The target was the ferric siderophore reductase C-terminal domain-containing protein from Janibacter.

Target sequence: MPYVQAVTGGGPVPAWIDAAGEATVALNGVRPPGLAAASVLHYLLYPLAEVMAAAAVRTDWLLDPSPELWSLGLDPTYRSPALVQLRPGGHARVADDERRVTAARDAYLSVATPIADALPAPERMSSRQRRGLVADSWAGARARLAGSPPPRRVSCCLIYTLPGCHECAGCPRTA

Starting minibinder sequence: MYAGFFFDGNREIILLMDDDGRFIYLFITRDDNEELVVLEDIDTKDFTLEDLKELLKKHGVDKYLSEETIDKIYDFIKENS

Co-folded model of the target and the binder:
């Protein structure tokens, strides 16, 4: 499906959050508050951040993150984004590495921030958590490409609220 | 041109390919490392599934991918060639 249809009003995100919550109950016996919404937002944002960062670091491409240029495929079990791909012609070539990476980050943030702010979460999801997920996705992508540990996160991924799970690497809950 | 991200189990895969099919970048995550396959000067017009398997083996990344994912990567390459 077109990425723009997923992230505009009246799109499928409320249904995806419900399905993610149901899958969490099926696997873990509980549905921690806010986890499903955080997971859906994460899977909307981080694949875009990963592809944009990889192109900017490993090639001379600056990808255009405009949602009209991307498509999504869903995981058949979890109904979360599992494929993100750019339509033909959605790139420019920028020779200077530092300029290309900076432009890619700025372009990603300009698209991802409105998406995060507008996410129709059934439970409250603070502006800080929404924008933290935006920033954390980019920082994580850059760290992975550098072969570095992920930096300390701004937002909590809430995964520790599941039975048998621990705080993620860089969790803001750990001092 | 193709620029895409998808999963194979716990692995994350990025495929970048130019309009002429002469540049292919394949990035595959591991448990503790990133693996990088950079492909240049490939004529994708006659590029076969066996050519892809040989290339993945040359870079030591074939062991991290399922047969189904290798087939899927091949399909993406041919659809965008």
């Amino acid at each position: 499906m077109p990425y723009v249809q997923a992230v505009t009003g009246g799109g499928p995100v409320p249904a995806w959050i419900d399905a993610a919550g149901e899958a969490t109950v099926a696997l873990n016996g509980v549905r921690p508050p806010g986890l499903a919404a955080a997971s859906v937002l994460h899977y909307l944002l981080y694949p875009l951040a990963e592809v944009m960062a990889a192109a900017a670091v490993r090639t001379d491409w600056l990808l255009d993150p405009s949602p009209e240029l991307w498509s999504l495929g869903l995981d058949p079990t979890y109904r979360s984004p599992a494929l993100v791909q750019l339509r033909p012609g959605g790139h420019a070539r920028v020779a200077d590495d530092e300029r290309r990476v900076t432009a890619a980050r700025d372009a990603y943030l300009s698209v991802a921030t409105p998406i995060a702010d507008a996410l129709p979460a059934p439970e409250r999801m603070s502006s800080r958590q929404r924008r933290g997920l935006v920033a954390d996705s980019w920082a994580g992508a850059r760290a992975r490409l550098a072969g570095s540990p992920p930096p300390r996160r701004v937002s909590c991924c809430l995964i520790y609220t599941l039975p048998g799970c621990h705080e993620c690497a860089g969790c803001p809950r750990t001092a | 041109m193709y620029a895409g991200f998808f999963f194979d189990g716990n692995r994350e895969i990025i495929l970048l390919m130019d309009d002429d099919g002469r540049f292919i970048y394949l990035f595959i995550t591991r448990d503790d490392n990133e693996e990088l396959v950079v492909l240049e000067d490939i004529d994708t017009k006659d590029f076969t599934l066996e050519d892809l398997k040989e290339l993945l083996k040359k870079h030591g990344v074939d062991k991290y991918l399922s047969e189904e994912t290798i087939d899927k990567i091949y399909d993406f390459i041919k659809e965008n060639s």

All structures and binding effects described here were computed, and none was measured.

The first variant combined I14R, F27W and E34T and ranked far worse than the starting design, which remained the reference. Binder I14 had rested against target E50, V51 and A54, and F27 against target R144 and L145, while binder E34 had no consistent partner. The variant could not be placed reliably on the target. A charge at 14 or a larger ring at 27 may have disturbed the nonpolar packing.

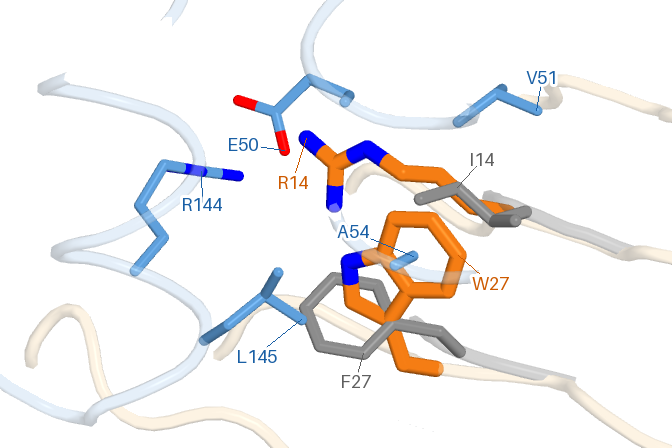
I14R and F27W near target E50, V51, A54, R144 and L145, with old side chains in gray, new ones in orange and target residues in blue. Throughout, dashed lines are the polar contacts of just the one model drawn; the text follows the consensus of the predictions, so the two can differ.

Together, L16N, D18F and F76Y were computed to be strongly unfavorable. In the reference, binder L16, D18 and F76 met target A55, W61 and L83, respectively. No dependable binding geometry emerged for the variant, although a polar amide would plausibly suit the methyl group of target A55 less well than leucine did.

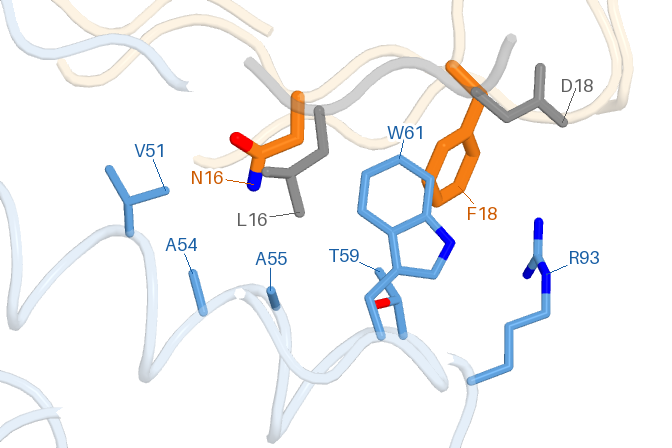
D18F and L16N, with the variant laid onto the earlier design's pose, near target A55, T59 and W61.

With G4A and F5M, the design ranked better and became the reference. Binder G4 had only grazed the target, whereas the added methyl group of A4 settled against target Q85. Binder M5 gave up the phenylalanine's contact with target Y46 but kept those with P47, E50 and V51, along with the backbone hydrogen bond to V84. Binder F7 also exchanged target Y43 for L83. Flexible methionine may have fitted more easily between the target's helix and strand, and alanine may have steadied the binder's first strand, but neither was tested alone.

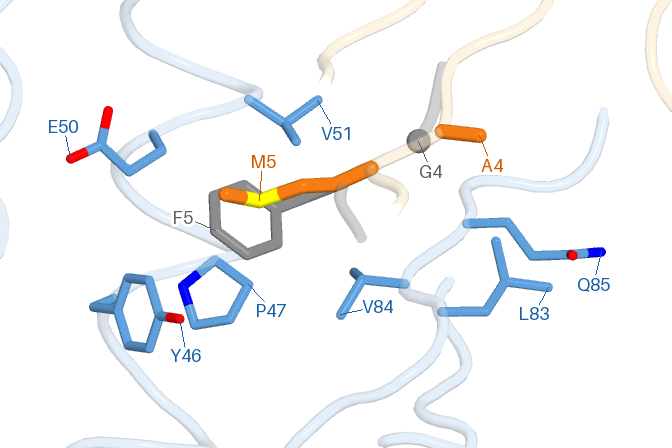
F5M and G4A beside target Y46, P47, E50, V51, V84 and Q85.

Adding F23K, Y25W and T29N was computed to be favorable, and all three were carried into the new reference. Binder F23 had by then lain against target W61, while K23 had no lasting contact. The aromatic residue at binder position 25 changed partners from target R58 to T59, and N29 stayed against target R144 without the threonine's hydrogen bond. Binder F7 and D18 lost target Y46 and W61, respectively. These changes, mostly losses, did not readily explain the gain.

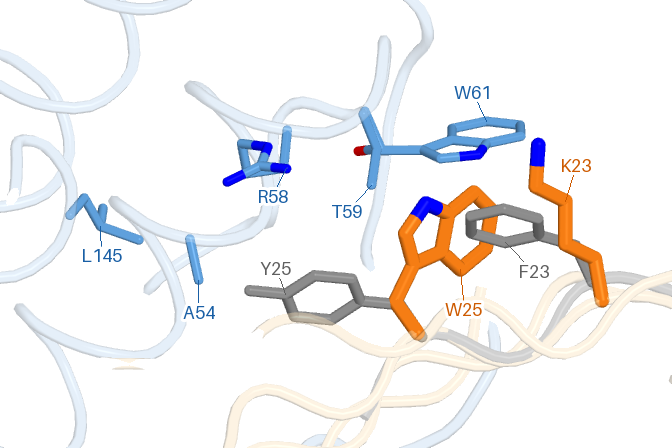
Y25W and F23K near target R58, T59 and W61.

A variant carrying A3K and E34K ranked far worse. Binder A3 had lain against target L86 and shared a backbone hydrogen bond with it, and binder E34 now sat beside target R144. The resulting complex was too uncertain to interpret, but one lysine would have brought charge to a nonpolar site, and the other could have repelled the arginine.

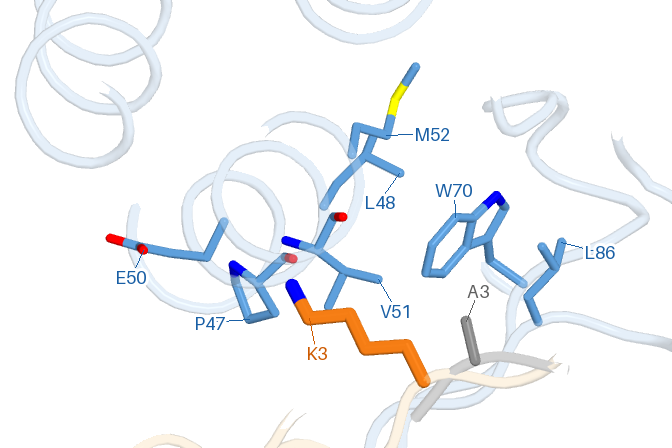
A3K, with the variant laid onto the earlier design's pose, near target V51, M52, W70 and L86.

The substitutions M1Y, A3P and N29D were computed to be highly unfavorable as a set. Binder M1 had contacted target W61, L63 and H91, with a backbone hydrogen bond to H91, whereas Y1 only brushed target L86, R87 and P88. Binder P3 kept a backbone bond to target L86 and reached L63, and D29 formed a salt bridge with target R144. These additions may have been outweighed by the loosened N terminus and by binder E12, which lost its hydrogen bond to target Y46 and lay near the similarly charged E50.

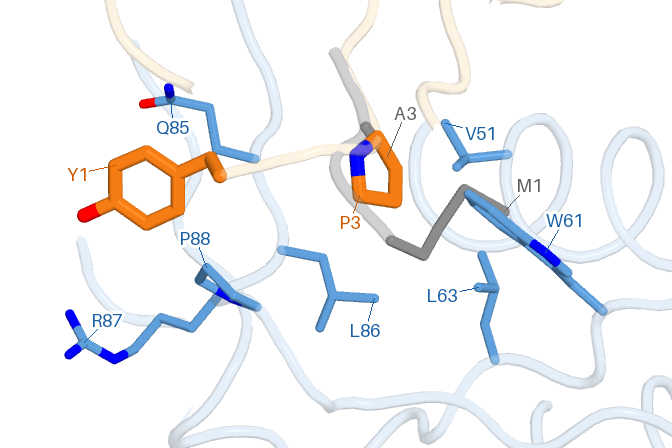
M1Y and A3P, with the old binder laid onto the new pose, near target W61, L63, L86, R87 and P88.

E12D with D18N left the ranking essentially unchanged, and the reference was kept. The shorter binder D12 still touched and hydrogen-bonded to target Y46 but lost the salt bridge to R144. Binder N18 made only a glancing contact with target W61, where D18 had no regular partner. The salt bridge therefore appeared dispensable.

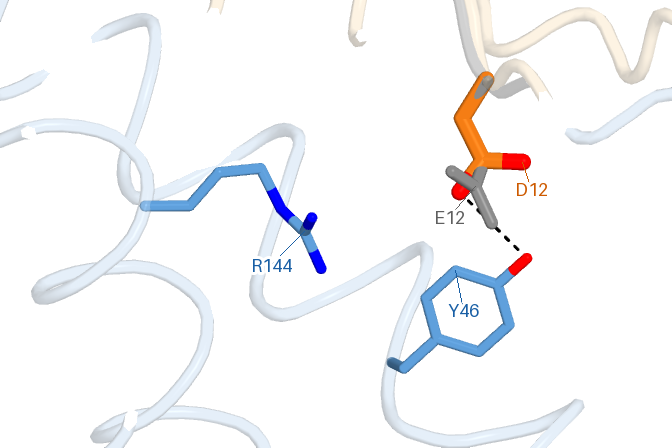
E12D beside target Y46 and R144.

The combination of A3V, F7Y and L36V ranked much worse. Binder V3 added target L63 to its contact with L86, and V36 stayed against target R58. Binder F7 had spanned target P81, A82, L83 and V84, but Y7 left the latter two and hydrogen-bonded to target Y46. Binder E12 lost its own bond to Y46 and approached target E50, while I14 lost target A54. The new hydroxyl may thus have displaced an existing partner of Y46.

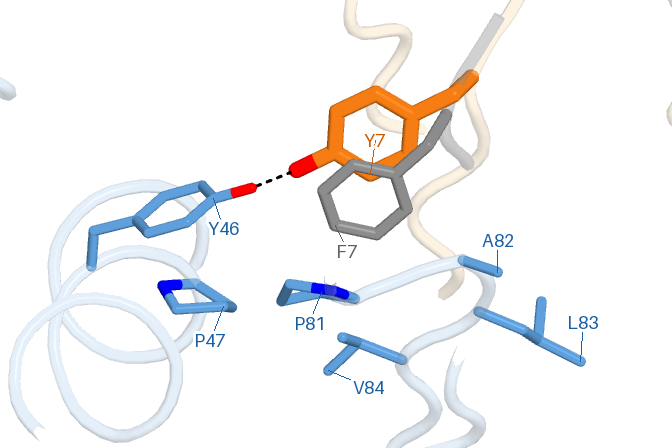
F7Y among target Y46, P81, A82, L83 and V84.

Pairing I14L with L16F was also computed to be strongly unfavorable. Binder L14 retained only target V51 from the isoleucine's patch of E50, V51 and A54, while F16 spread from target A55 onto V51 and A54. Binder E34 gained a salt bridge to target R58, and E12 came close to target E50. The ring may have crowded its neighbor on the helix face, and leucine lacks the β-branching that suits isoleucine to a strand.

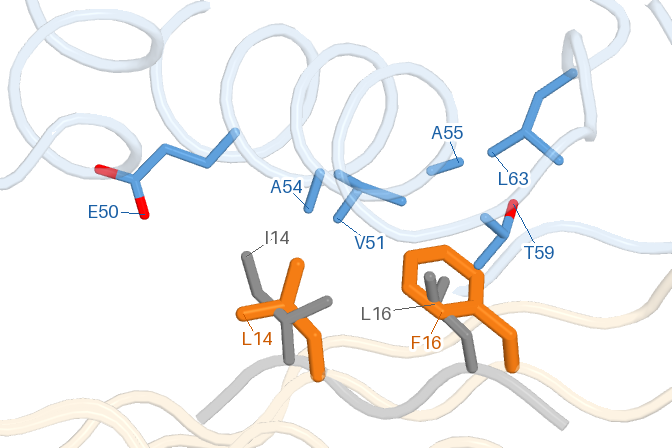
L16F and I14L against target E50, V51, A54 and A55.

A3F, A4L and E34F produced a design that ranked far worse. The two binder alanines had met target L86 and Q85, and E34 had met target R144. No trustworthy model of the new complex was obtained. Bulky side chains at 3 and 4 might have hindered the close approach needed for strand pairing.

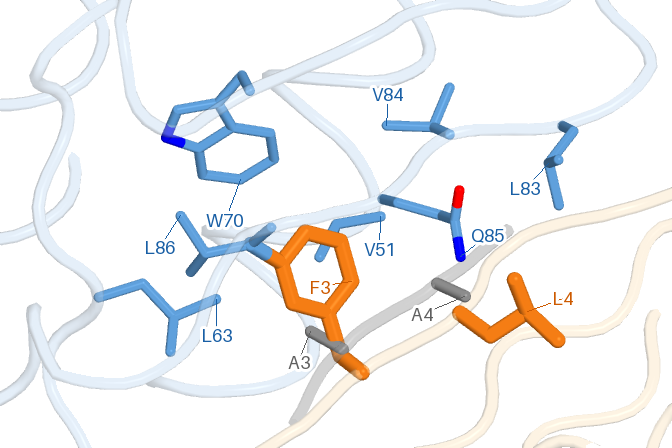
A3F and A4L near target L63, W70, Q85 and L86.

For F6H, I14T and F27E, the computed effect was highly unfavorable. Binder H6 kept the contact with target L83, but the smaller, polar T14 reached only target V51. Binder F27 had covered target A54, R58 and L145, and E27 replaced this with a salt bridge to R58, while binder E12 lost its bridge to target R144. An ion pair was probably poor compensation for the lost hydrophobic coverage.

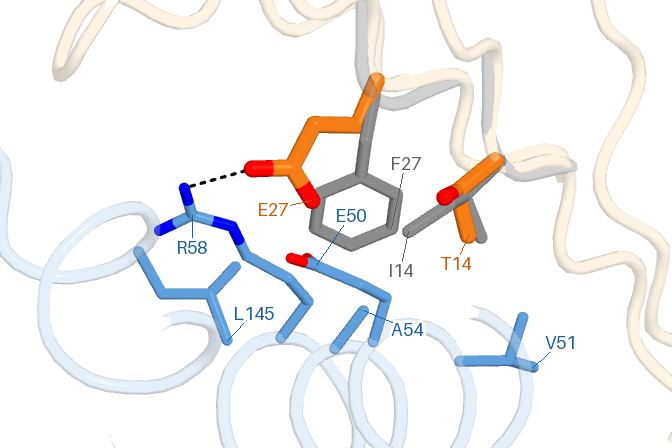
F27E and I14T near target E50, V51, A54, R58 and L145.

Introducing A4Q, L16H and L36E made the design rank much worse. Each gained an interaction: binder Q4 added target L83 to Q85, H16 added target V51 to A55, and E36 formed a salt bridge with its existing partner, target R58. However, binder M5 lost target E50, and F7 lost target L83 and V84. Polar groups against nonpolar residues and a shifted first strand were both possible causes.

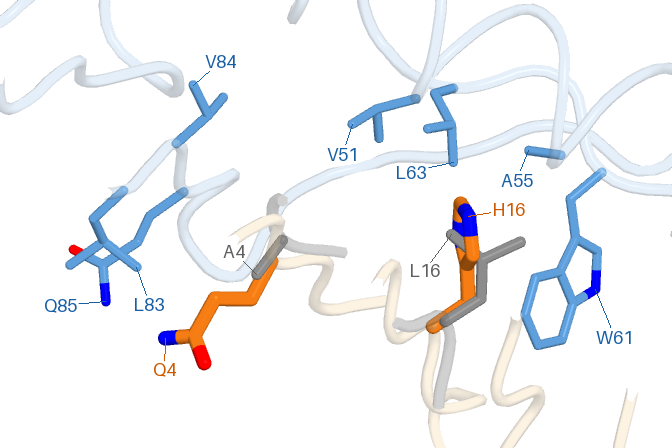
L16H and A4Q near target V51, A55, L83 and Q85.

The effect of E12D with I13V was computed to be roughly neutral, so neither was retained. Binder D12 again held its hydrogen bond to target Y46 without the bridge to R144, and neither residue at binder position 13 engaged the target consistently. Binder I14 lost target A54 while F7 gained target Y46 and P47, suggesting that small adjustments were tolerated.

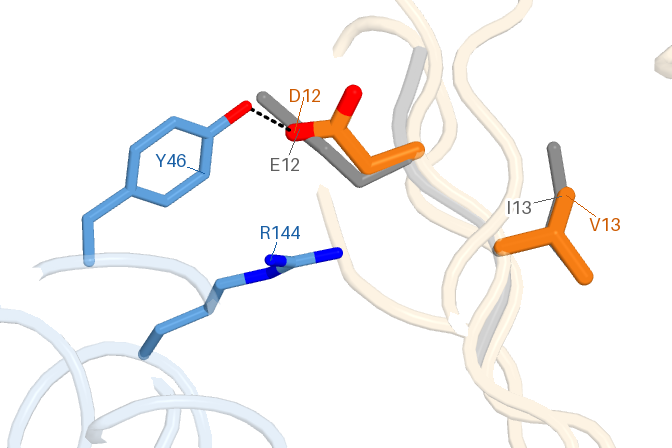
E12D and I13V, with target Y46 and R144 drawn.

A variant with F7Y, L16F and E34D ranked far worse. Binder Y7 again traded target L83 and V84 for a hydrogen bond to Y46, as binder E12 lost that bond and neared target E50. Binder F16 again extended onto target V51 and A54, with I14 losing A54, and the shortened D34 scarcely reached target R144. The recurrence suggested that both aromatic substitutions competed with neighboring binder residues.

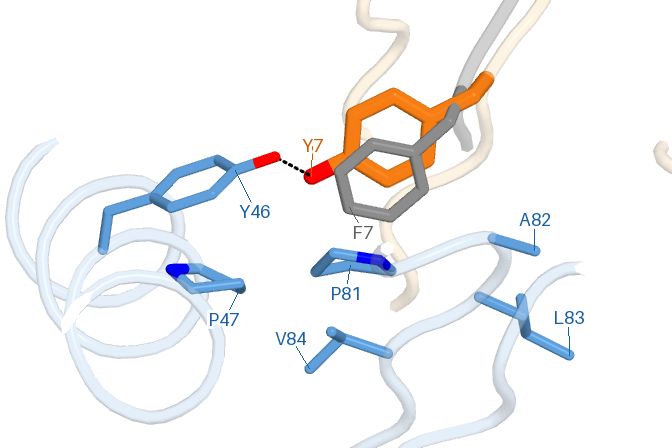
F7Y beside target Y46 and the stretch from P81 to V84.

F7L and I14F were jointly computed to be strongly unfavorable. Binder L7 gained a backbone hydrogen bond to target A82 but let go of P81, L83 and V84. Binder F14 exchanged target A54 for R144, and M5 moved from target E50 and V51 toward P81. Both new residues were hydrophobic, so the difficulty probably lay in their shape.

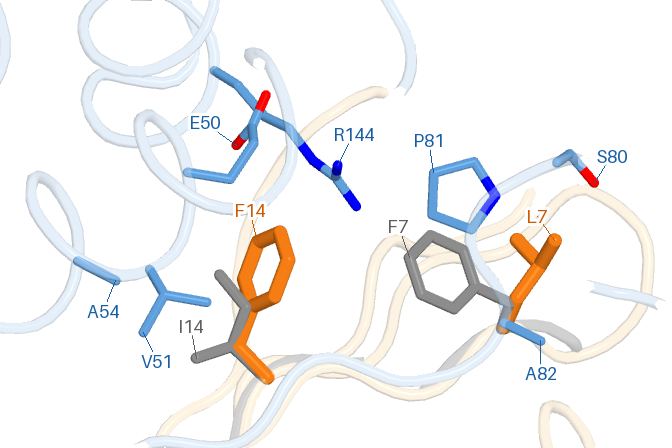
F7L and I14F near target E50, V51, A54, P81, A82 and R144.

The best design overall carried G4A, F5M, F23K, Y25W and T29N. It ranked far better than the starting design, and its interface was predicted with confidence.

Final sequence: MYAAMFFDGNREIILLMDDDGRKIWLFINRDDNEELVVLEDIDTKDFTLEDLKELLKKHGVDKYLSEETIDKIYDFIKENS

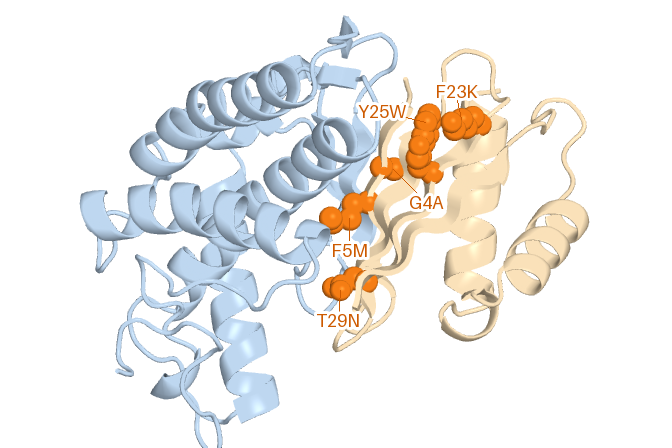
The final complex, with the target in pale blue, the binder in pale orange and side chains that differ from the start as orange spheres.

The predictions favored a binder whose first strand paired with the target's, through backbone hydrogen bonds from positions 3 and 5 to target L86 and V84. Along this stretch they favored methionine at 1 against target W61, L63 and H91, small alanines at 3 and 4, methionine at 5 against target P47, E50 and V51, and phenylalanine at 7 across target P81 to V84. The target's helical surface was best served by closely fitted hydrophobic residues: binder I14 over V51 and A54, L16 on A55, and F27 across A54, R58 and L145, with W25 at the adjoining T59. At binder position 12, either acidic residue sufficed, and both hydrogen-bonded to target Y46.

Because substitutions were made in groups, the cautions for single positions remained inferences. The predictions argued against enlarging binder positions 3 and 4, replacing F7 with tyrosine or leucine, and placing polar or differently shaped side chains at 14, 16 or 27. New salt bridges to target R58 or R144 never rescued a variant, so preserving the strand pairing and nonpolar fit was expected to matter more for binding than adding charge pairs.